User: Which surface of the target does this antibody Fv cover? Here are the sequences.

Target, quinol monooxygenase YgiN from Microbulbifer: MDGYTVSVVFEANNDQVEEMEEVVKDVYLPSIRESGMREYRWYRSRQNPNTFLLFMTWDSQAAFQAHVNTPHIQKAEADFVSKGILVKPAPESYWQYIKP

Starting binder: VH: EVQLVESGGDLVKPGGSLKLSCAASGFTRPPIGESWVRQTPDKRLEWVATILNYDGKTYYPDSVKGRFTISRDNAKNTLYLQMSSLKSEDSAMYYCARFPFSFRELTRYWGQGTLVTVSA VL: DIVMTQSPSSLTVTAGEKVTMSCTSSQSSKKSKRHKGLLTWYQQKPGQPPKVLIYWVSYRASGVPDRFTGSGSGTDFTLTISSVQAEDLAVYYCQNFHKNPQTFGGGTKLELK

The two are predicted to dock like this:
């Protein structure tokens, strides 16, 4: 199975980069311990230091849906709102593996 | 099909009490937060209460604080508003609404409303 | 508390006209800037609940025609309808979305001649 691959680009407000880093720290360990997790990687943009990429692969769409419903992800979403972390919406992008 | 259906609105006397319900169906996940919002006869919209799902914290404006209590039964997927010490200015159409704050799903949903009338 | 002021309170226009309505937040402090992008516009047609038109200042909700445009920053926000249609008869509300307090503007009623 190729898995279910999702990416999200987050653009943090200039004065909220530390808060974004705390969200990344808080969600990382709980997320990699979830059932059906294959890859869960955070990246920082080399061109824009306020931009973060989350790239993840799950065993299935159902495993991804379970991930988004966890308390640690729901808290992260609440923090995005209450602390004004993001500049704009961060919609999900979905990917299909290409085997060369 | 997603739906929010309010119920429990009624005619009550000043000082009375009433419990509103909002049944949710067709959603694939619990919301991050849910609110009650009321629309008074002059068509103004007023926020009344919010509950956050992950920690259960509740928030109220001063106009209803101490008189209204928001709560949620996750097993029944139902939101409640317990209202007491009702006043004539509490007369309104009461809507439940889910927050559009998920970075994955940026849509806010409203129910059809339930009418509360406070009159002698 | 933040007060959201909408103007005008009503508009009467002919179908096909361009309309602009405004929403102004009473607070221009740093705290208002921390909730950037949460300004929401709602459309409420007669006998219906409000529906989201525009979220995060300028992003159209799914199914909303491209004639609806939101813009603004800081304390001043606008909703523009580039060519009003008959089905756009409604009251339009803005909301600056804070957990406590959440505040709505008083609405702008759009009527057609």
């Amino acid at each position: 199975m190729d898995g279910y691959t999702v990416s999200v680009v987050f653009e943090a407000n200039n004065d909220q980069v530390e808060e974004m880093e705390e969200v990344v720290k808080d969600v990382y360990l709980p997320s990699i311990r979830e059932s059906g997790m294959r890859e869960y990687r955070w990246y920082r943009s080399r061109q824009n230091p306020n931009t973060f990429l989350l790239f993840m692969t799950w065993d299935s769409q159902a495993a991804f849906q379970a991930h988004v419903n966890t308390p640690h992800i729901q808290k992260a979403e609440a923090d995005f709102v209450s602390k004004g972390i993001l500049v704009k919406p961060a919609p999900e992008s979905y990917w299909q593996y290409i085997k060369p | 099909e997603v739906q929010l259906v309010e119920s429990g609105g009624d005619l009550v006397k000043p000082g009375g009490s009433l419990k509103l319900s909002c049944a949710a169906s067709g959603f694939t996940r619990p919301p991050i937060g849910e609110s009650w919002v009321r629309q008074t006869p002059d068509k103004r919209l007023e926020w009344v209460a919010t509950i956050l799902n992950y920690d259960g914290k509740t928030y109220y404006p001063d106009s209803v604080k101490g008189r209204f209590t928001i709560s949620r039964d996750n097993a029944k997927n139902t939101l409640y508003l317990q209202m007491s010490s009702l006043k004539s200015e509490d007369s309104a159409m009461y809507y439940c609404a889910r927050f559009p704050f998920s970075f994955r799903e940026l849509t806010r949903y409203w129910g059809q409303g339930t009418l509360v009338t406070v009159s002698a | 508390d933040i007060v959201m002021t909408q103007s005008p309170s009503s508009l009467t226009v002919t179908a096909g006209e361009k309309v602009t309505m405004s929403c102004t937040s009473s607070q221009s402090s740093k705290k208002s800037k921390r909730h950037k992008g949460l300004l929401t516009w709602y459309q409420q047609k007669p006998g219906q609940p409000p529906k989201v038109l525009i979220y995060w200042v300028s992003y159209r909700a799914s199914g909303v025609p491209d004639r609806f445009t939101g813009s603004g920053s800081g304390t001043d926000f606008t909703l523009t309808i580039s060519s009003v249609q008959a089905e756009d008869l409604a009251v339009y509300y803005c909301q600056n979305f804070h957990k406590n307090p959440q505040t709505f503007g008083g609405g702008t009623k759009l009527e057609l001649k």

Reply: It covers a helical stretch and the loop that follows. All structures and outcomes here are computed, and none comes from measurement. H: and L: mark the binder's heavy and light chains, target residues have no prefix, and numbering is sequential along each chain.

Initially, CDR-H1 and CDR-H2 lie along the helical surface from Val68 to Ala78. In CDR-H3, H:Phe103 rests against Phe10, Glu77, Phe80 and Ala90, while L:Tyr55, L:Trp56 and L:Tyr59 gather around Pro89. Each trial is compared with the parent sequence, the best design so far.

User: True or false: L:Arg34Lys changes predicted binding very little.

Reply: True. In CDR-L1, the arginine only grazes Asp15, Gln16 and Gly84, and lysine grazes Asp15 alone. The charge is preserved and the contacts are marginal, so little seems to be at stake. The parent sequence stays.

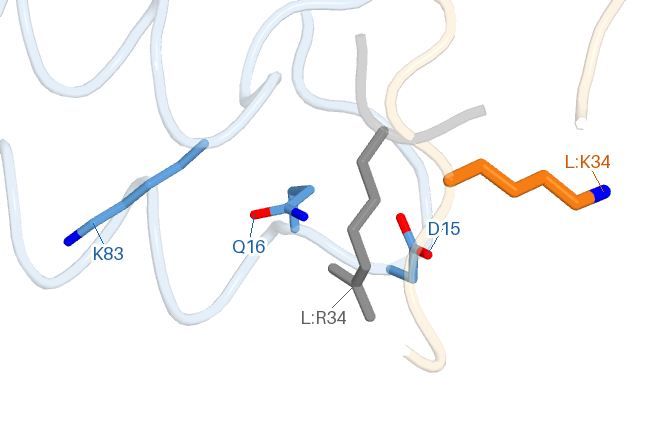
L:Arg34Lys near Asp15, Gln16 and Lys83, with the old side chain gray, the new one orange and target residues blue. Dashes in these pictures mark polar contacts in a single prediction; only those that persist from model to model count as bonds in the text.

User: Does L:Arg34Tyr + L:Tyr59Val reduce affinity?

Reply: No, predicted affinity seems steady. Tyrosine at L:34 has no lasting contact, while valine at L:59, in CDR-L2, packs against Pro89 as the old ring does. A smaller nonpolar group may suffice there. Neither mutation is kept.

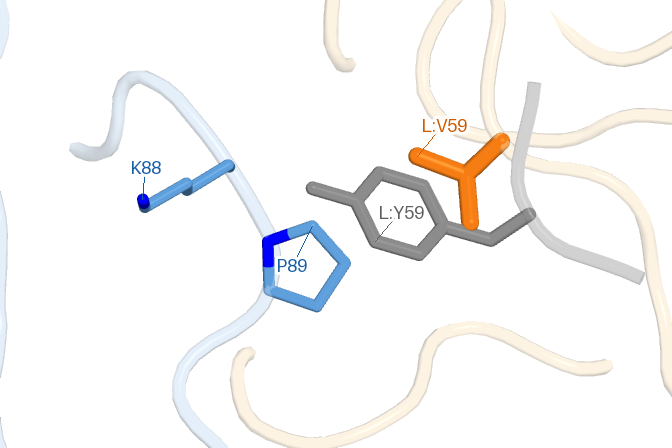
L:Tyr59Val beside Lys88 and Pro89.

User: Is H:Pro30Lys a gain or a loss for binding?

Reply: A predicted gain. This CDR-H1 proline simply packs against Asn69. Lysine keeps that contact and adds backbone hydrogen bonds to Asn69 and Gln74, and the backbone of H:Thr28 now bonds to Asn69 too. Proline restricts the main chain and lacks an amide hydrogen, so removing it plausibly lets the loop meet these polar partners. The mutation joins the parent sequence.

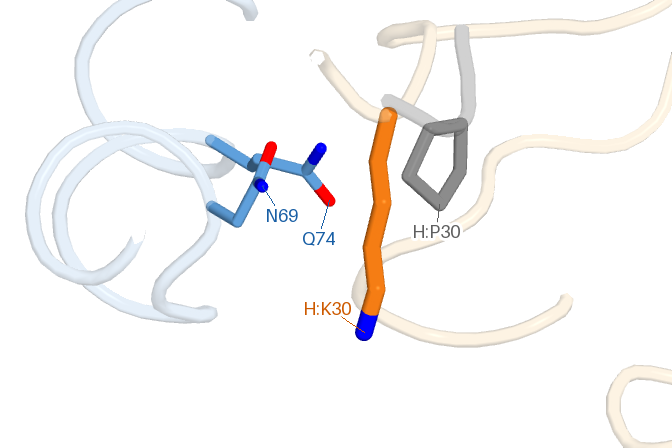
H:Pro30Lys with Asn69 and Gln74.

User: In what direction, if any, would H:Arg29Lys move binding?

Reply: Downward, in the prediction. In the current parent sequence, this CDR-H1 arginine lies against Val68 and forms a salt bridge with Glu92. Lysine retains only the Val68 contact. Arginine's longer reach and broad charged group may suit the site better, and it stays.

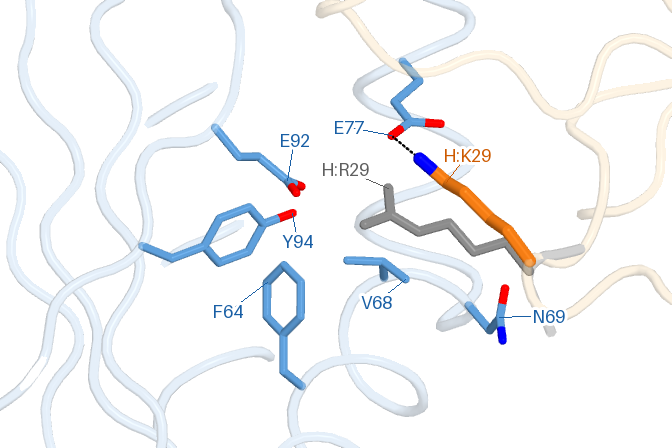
H:Arg29Lys among target residues including Val68 and Glu92.

User: True or false: H:Pro31Leu leaves predicted binding much as it is.

Reply: False; predicted binding deteriorates. Either residue only brushes Gln74, but contacts disappear elsewhere: the H:Thr28 backbone bond to Asn69, H:Tyr54 against Ala78, and L:Arg34 against Gln16. This proline may shape CDR-H1 so that its neighbors sit well. It is retained.

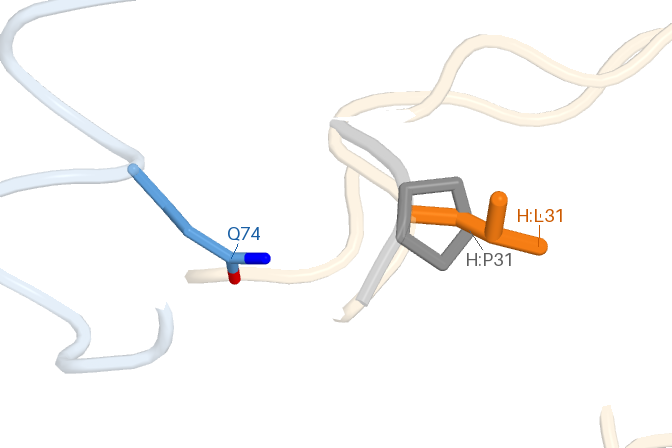
H:Pro31Leu next to Gln74.

User: Does H:Ser102Tyr + H:Arg104Trp lower affinity?

Reply: No, computed affinity is about level. At H:102 in CDR-H3, serine and tyrosine both just skim Glu77. Tryptophan at H:104 gives up arginine's salt bridges to Glu77 and Glu92 and hardly reaches Glu92. Those bridges may be worth little, though the paired mutation could mask a cost. The parent sequence is unchanged.

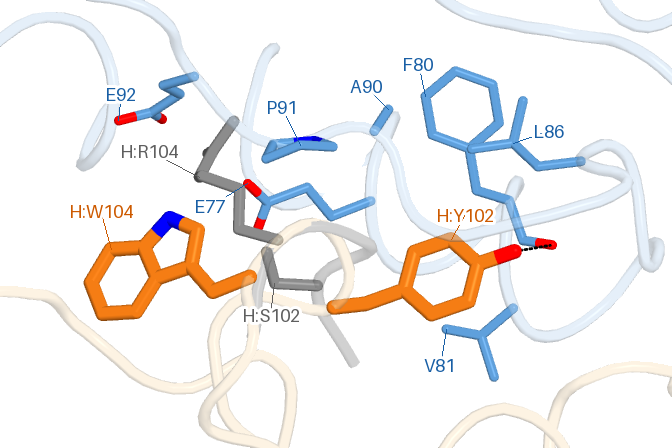
H:Ser102Tyr + H:Arg104Trp, with target residues including Glu77 and Glu92.

User: Would you call H:Arg104Ser a gain or a loss?

Reply: Seemingly a gain, going by the prediction. Both salt bridges go, and serine sits against Pro91. A small residue may let CDR-H3 settle closer to the target loop, which bulky tryptophan would not offer. Salt bridges also carry a cost in stripping water from the charges. Serine is carried forward.

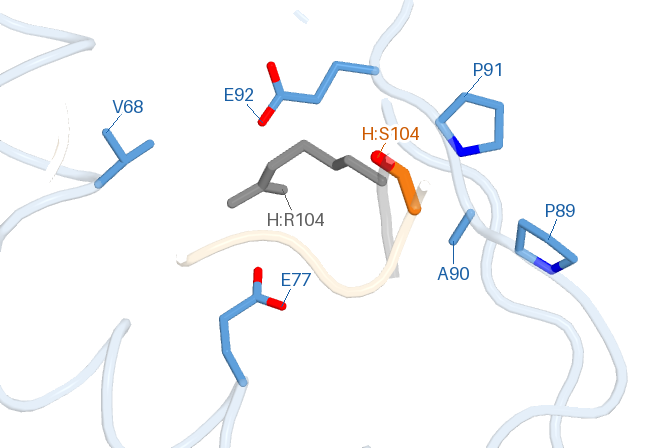
H:Arg104Ser near Glu77, Pro91 and Glu92.

User: With that serine in place, which way would H:Arg29Lys move binding?

Reply: Downward again, as modelled. This time lysine keeps both the Val68 contact and the Glu92 salt bridge, so a missing bridge cannot explain both trials. Arginine's flat guanidinium group may fit better, but the contacts do not settle it. Arginine remains.

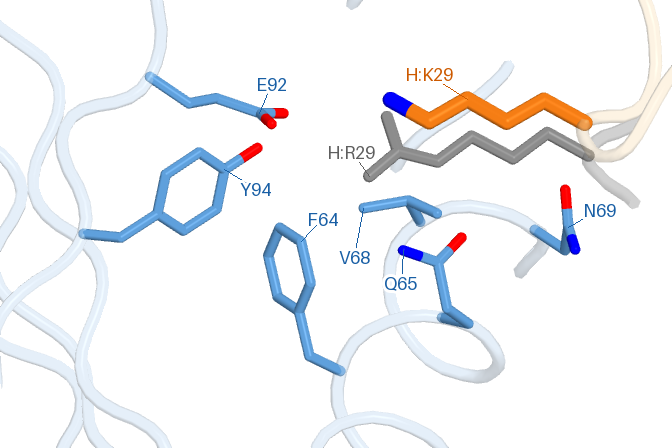
H:Arg29Lys in the newer parent sequence, with target residues including Val68 and Glu92.

User: True or false: L:His35Leu + L:Gly37Lys makes little difference to predicted binding.

Reply: True. Neither original CDR-L1 residue has a stable contact. Leucine skims the stretch from Val81 to Gly84, lysine hydrogen-bonds to Asn13, and L:Arg34 gains a bond to the Lys83 backbone. Such bonds may merely replace bonds to water. The pair is not adopted.

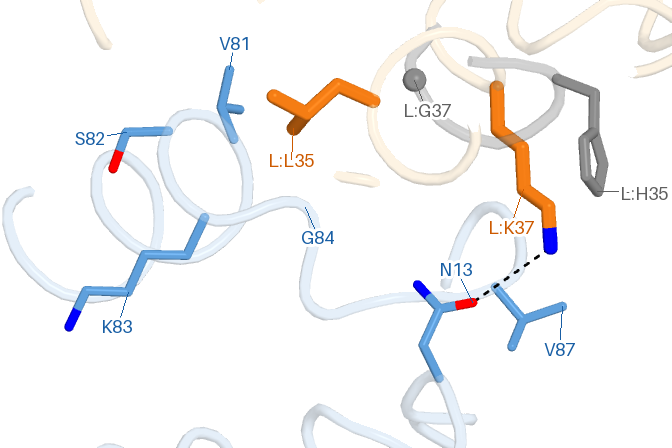
L:His35Leu + L:Gly37Lys near Asn13 and Val81 to Gly84, with the old binder overlaid on the new pose.

User: Does L:Leu38Phe + L:Lys99Leu weaken affinity?

Reply: No, predicted affinity increases. Phenylalanine at L:38 in CDR-L1 packs against Val81, as leucine does. At L:99 in CDR-L3, a lysine with no persistent contact gives way to a leucine touching Val81 and Ser82. L:Lys36 also comes to rest against Gly84. Fuller nonpolar cover of Val81 is a plausible cause, though neither mutation can be credited alone. Both enter the parent sequence.

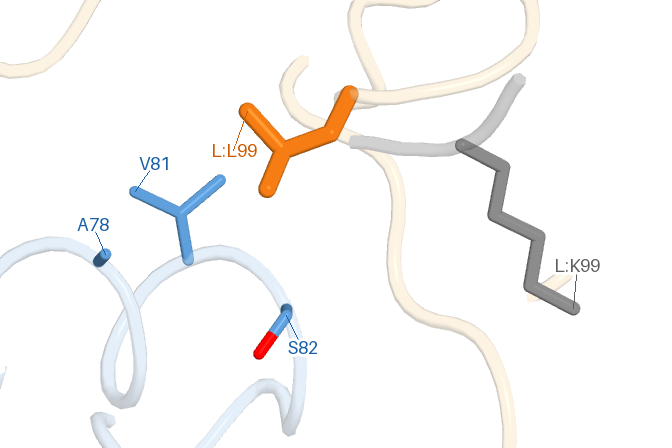
L:Lys99Leu by Ala78, Val81 and Ser82, with the old binder overlaid on the new pose.

User: Is H:Pro31Ala + H:Phe99Tyr a gain or a loss?

Reply: A predicted loss. Alanine grazes Gln74 just like proline, and neither ring at H:99 in CDR-H3 holds a target contact. L:Trp56 even gains a bond to the Val87 backbone, and L:Tyr59 a contact with Lys88, so contacts do not explain the decline. Altered loop shape might, through either mutation. Both are dropped.

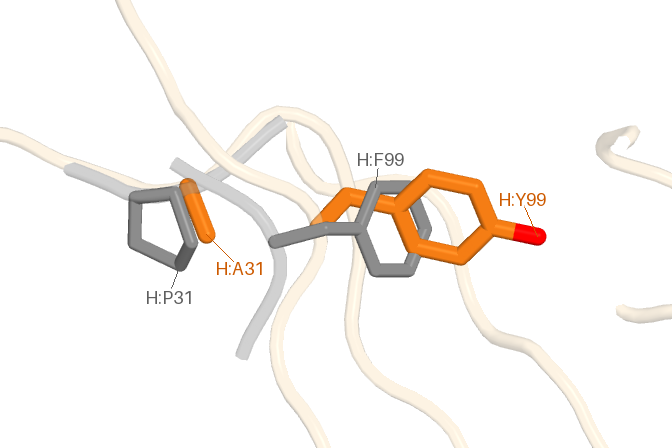
H:Pro31Ala + H:Phe99Tyr, with no target residue close enough to draw.

User: In what direction, if any, would H:Asn53Ser shift binding?

Reply: In neither; predicted binding stays put. This CDR-H2 asparagine hydrogen-bonds to Gln74 in the starting design, but in the parent sequence it only brushes that residue, as does serine. Either small polar side chain seems acceptable, and asparagine stays.

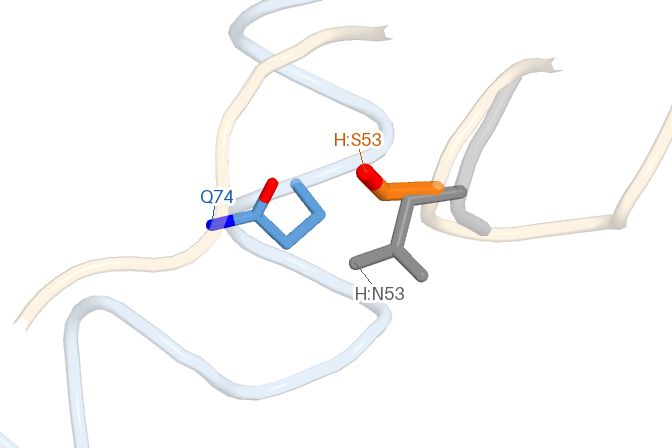
H:Asn53Ser beside Gln74.

User: True or false: H:Pro31Val + L:Lys36Thr hardly alters predicted binding.

Reply: False; predicted binding worsens. Valine keeps the faint Gln74 contact. In CDR-L1, lysine bonds to Asn13 and lies against Gly84, whereas the shorter threonine holds neither. That could matter, but every variant lacking H:Pro31 has fared worse, so the blame cannot be divided. The parent sequence stands.

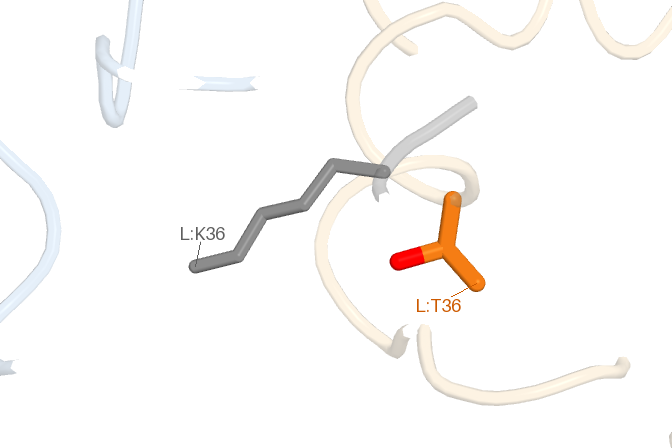
L:Lys36Thr, with the old binder overlaid on the new pose and no target residue near enough to draw.

User: Does the reversion H:Lys30Pro reduce affinity?

Reply: Yes, predicted affinity decreases. Proline packs against Asn69 and Gln74 but loses the backbone bonds to both. The H:Thr28 bond to Asn69 and the L:Lys36 contact with Gly84 also vanish, although L:Trp56 gains a bond to the Val87 backbone. This supports the idea that main-chain bonding matters here. Lysine is kept.

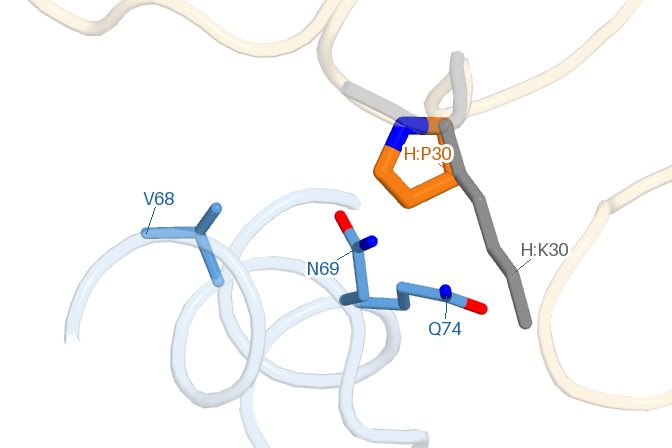
H:Lys30Pro with Val68, Asn69 and Gln74.

User: Does H:Tyr54Ala come out as a gain or a loss?

Reply: A loss, in the model. The CDR-H2 tyrosine spreads over Gln74, Lys75 and Ala78, while alanine touches only the first two. The ring probably covers helix surface that a methyl group leaves exposed. Tyrosine stays.

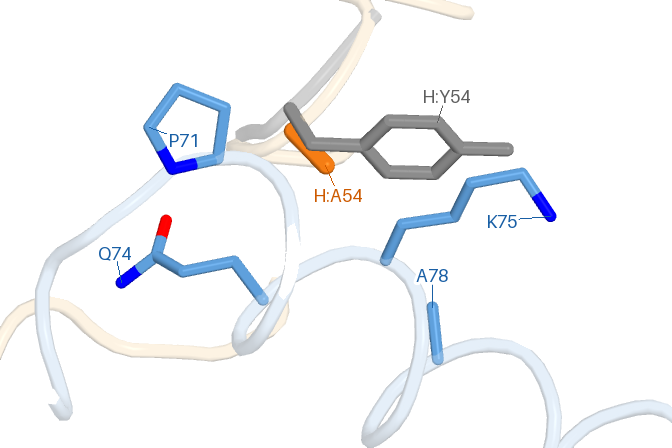
H:Tyr54Ala facing Pro71, Gln74, Lys75 and Ala78.

User: Which design is best overall?

Reply: The one carrying H:Pro30Lys + H:Arg104Ser + L:Leu38Phe + L:Lys99Leu. It is predicted to bind far better than the starting design, with moderate confidence in the modelled interface.

Final binder: VH: EVQLVESGGDLVKPGGSLKLSCAASGFTRKPIGESWVRQTPDKRLEWVATILNYDGKTYYPDSVKGRFTISRDNAKNTLYLQMSSLKSEDSAMYYCARFPFSFSELTRYWGQGTLVTVSA VL: DIVMTQSPSSLTVTAGEKVTMSCTSSQSSKKSKRHKGFLTWYQQKPGQPPKVLIYWVSYRASGVPDRFTGSGSGTDFTLTISSVQAEDLAVYYCQNFHLNPQTFGGGTKLELK

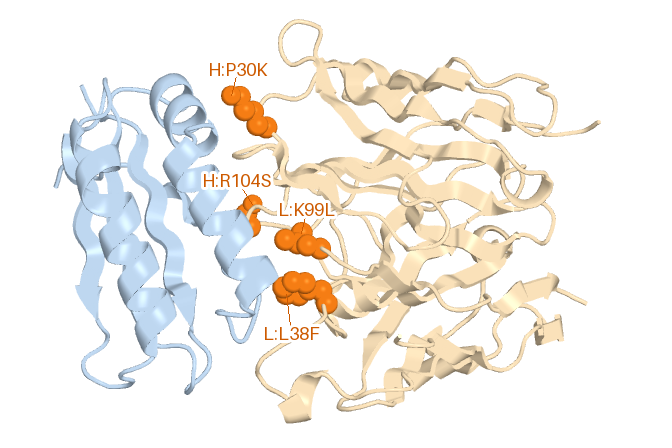
The whole final complex, with the target pale blue, the binder pale orange and side chains that differ from the start as orange spheres.

User: What does this target want from a binder?

Reply: Along the helical surface, the predictions favor a CDR-H1 whose backbone bonds to Asn69 and Gln74, with lysine at H:30 and proline at H:31. They favor arginine at H:29 for Val68 and Glu92, and a broad ring at H:54 reaching Ala78.

Around Val81, they favor nonpolar cover from L:Phe38 and L:Leu99, tested only together, alongside H:Phe101. Near Pro91, small serine at H:104 does better than arginine. H:Ile32 against Glu77 and Ala78, H:Phe103 against Phe80, Leu86 and Ala90, and L:Tyr55 and L:Trp56 against Pro89 also carry the modelled interface, though no trial varies them. L:Lys36 may help through Asn13, while L:34, L:59 and H:53 appear to tolerate the substitutions tried.

The predictions argue against proline at H:30, lysine at H:29, replacing H:Pro31 and trimming H:Tyr54 to alanine. They also give no reason to assume that an extra salt bridge or hydrogen bond will strengthen binding.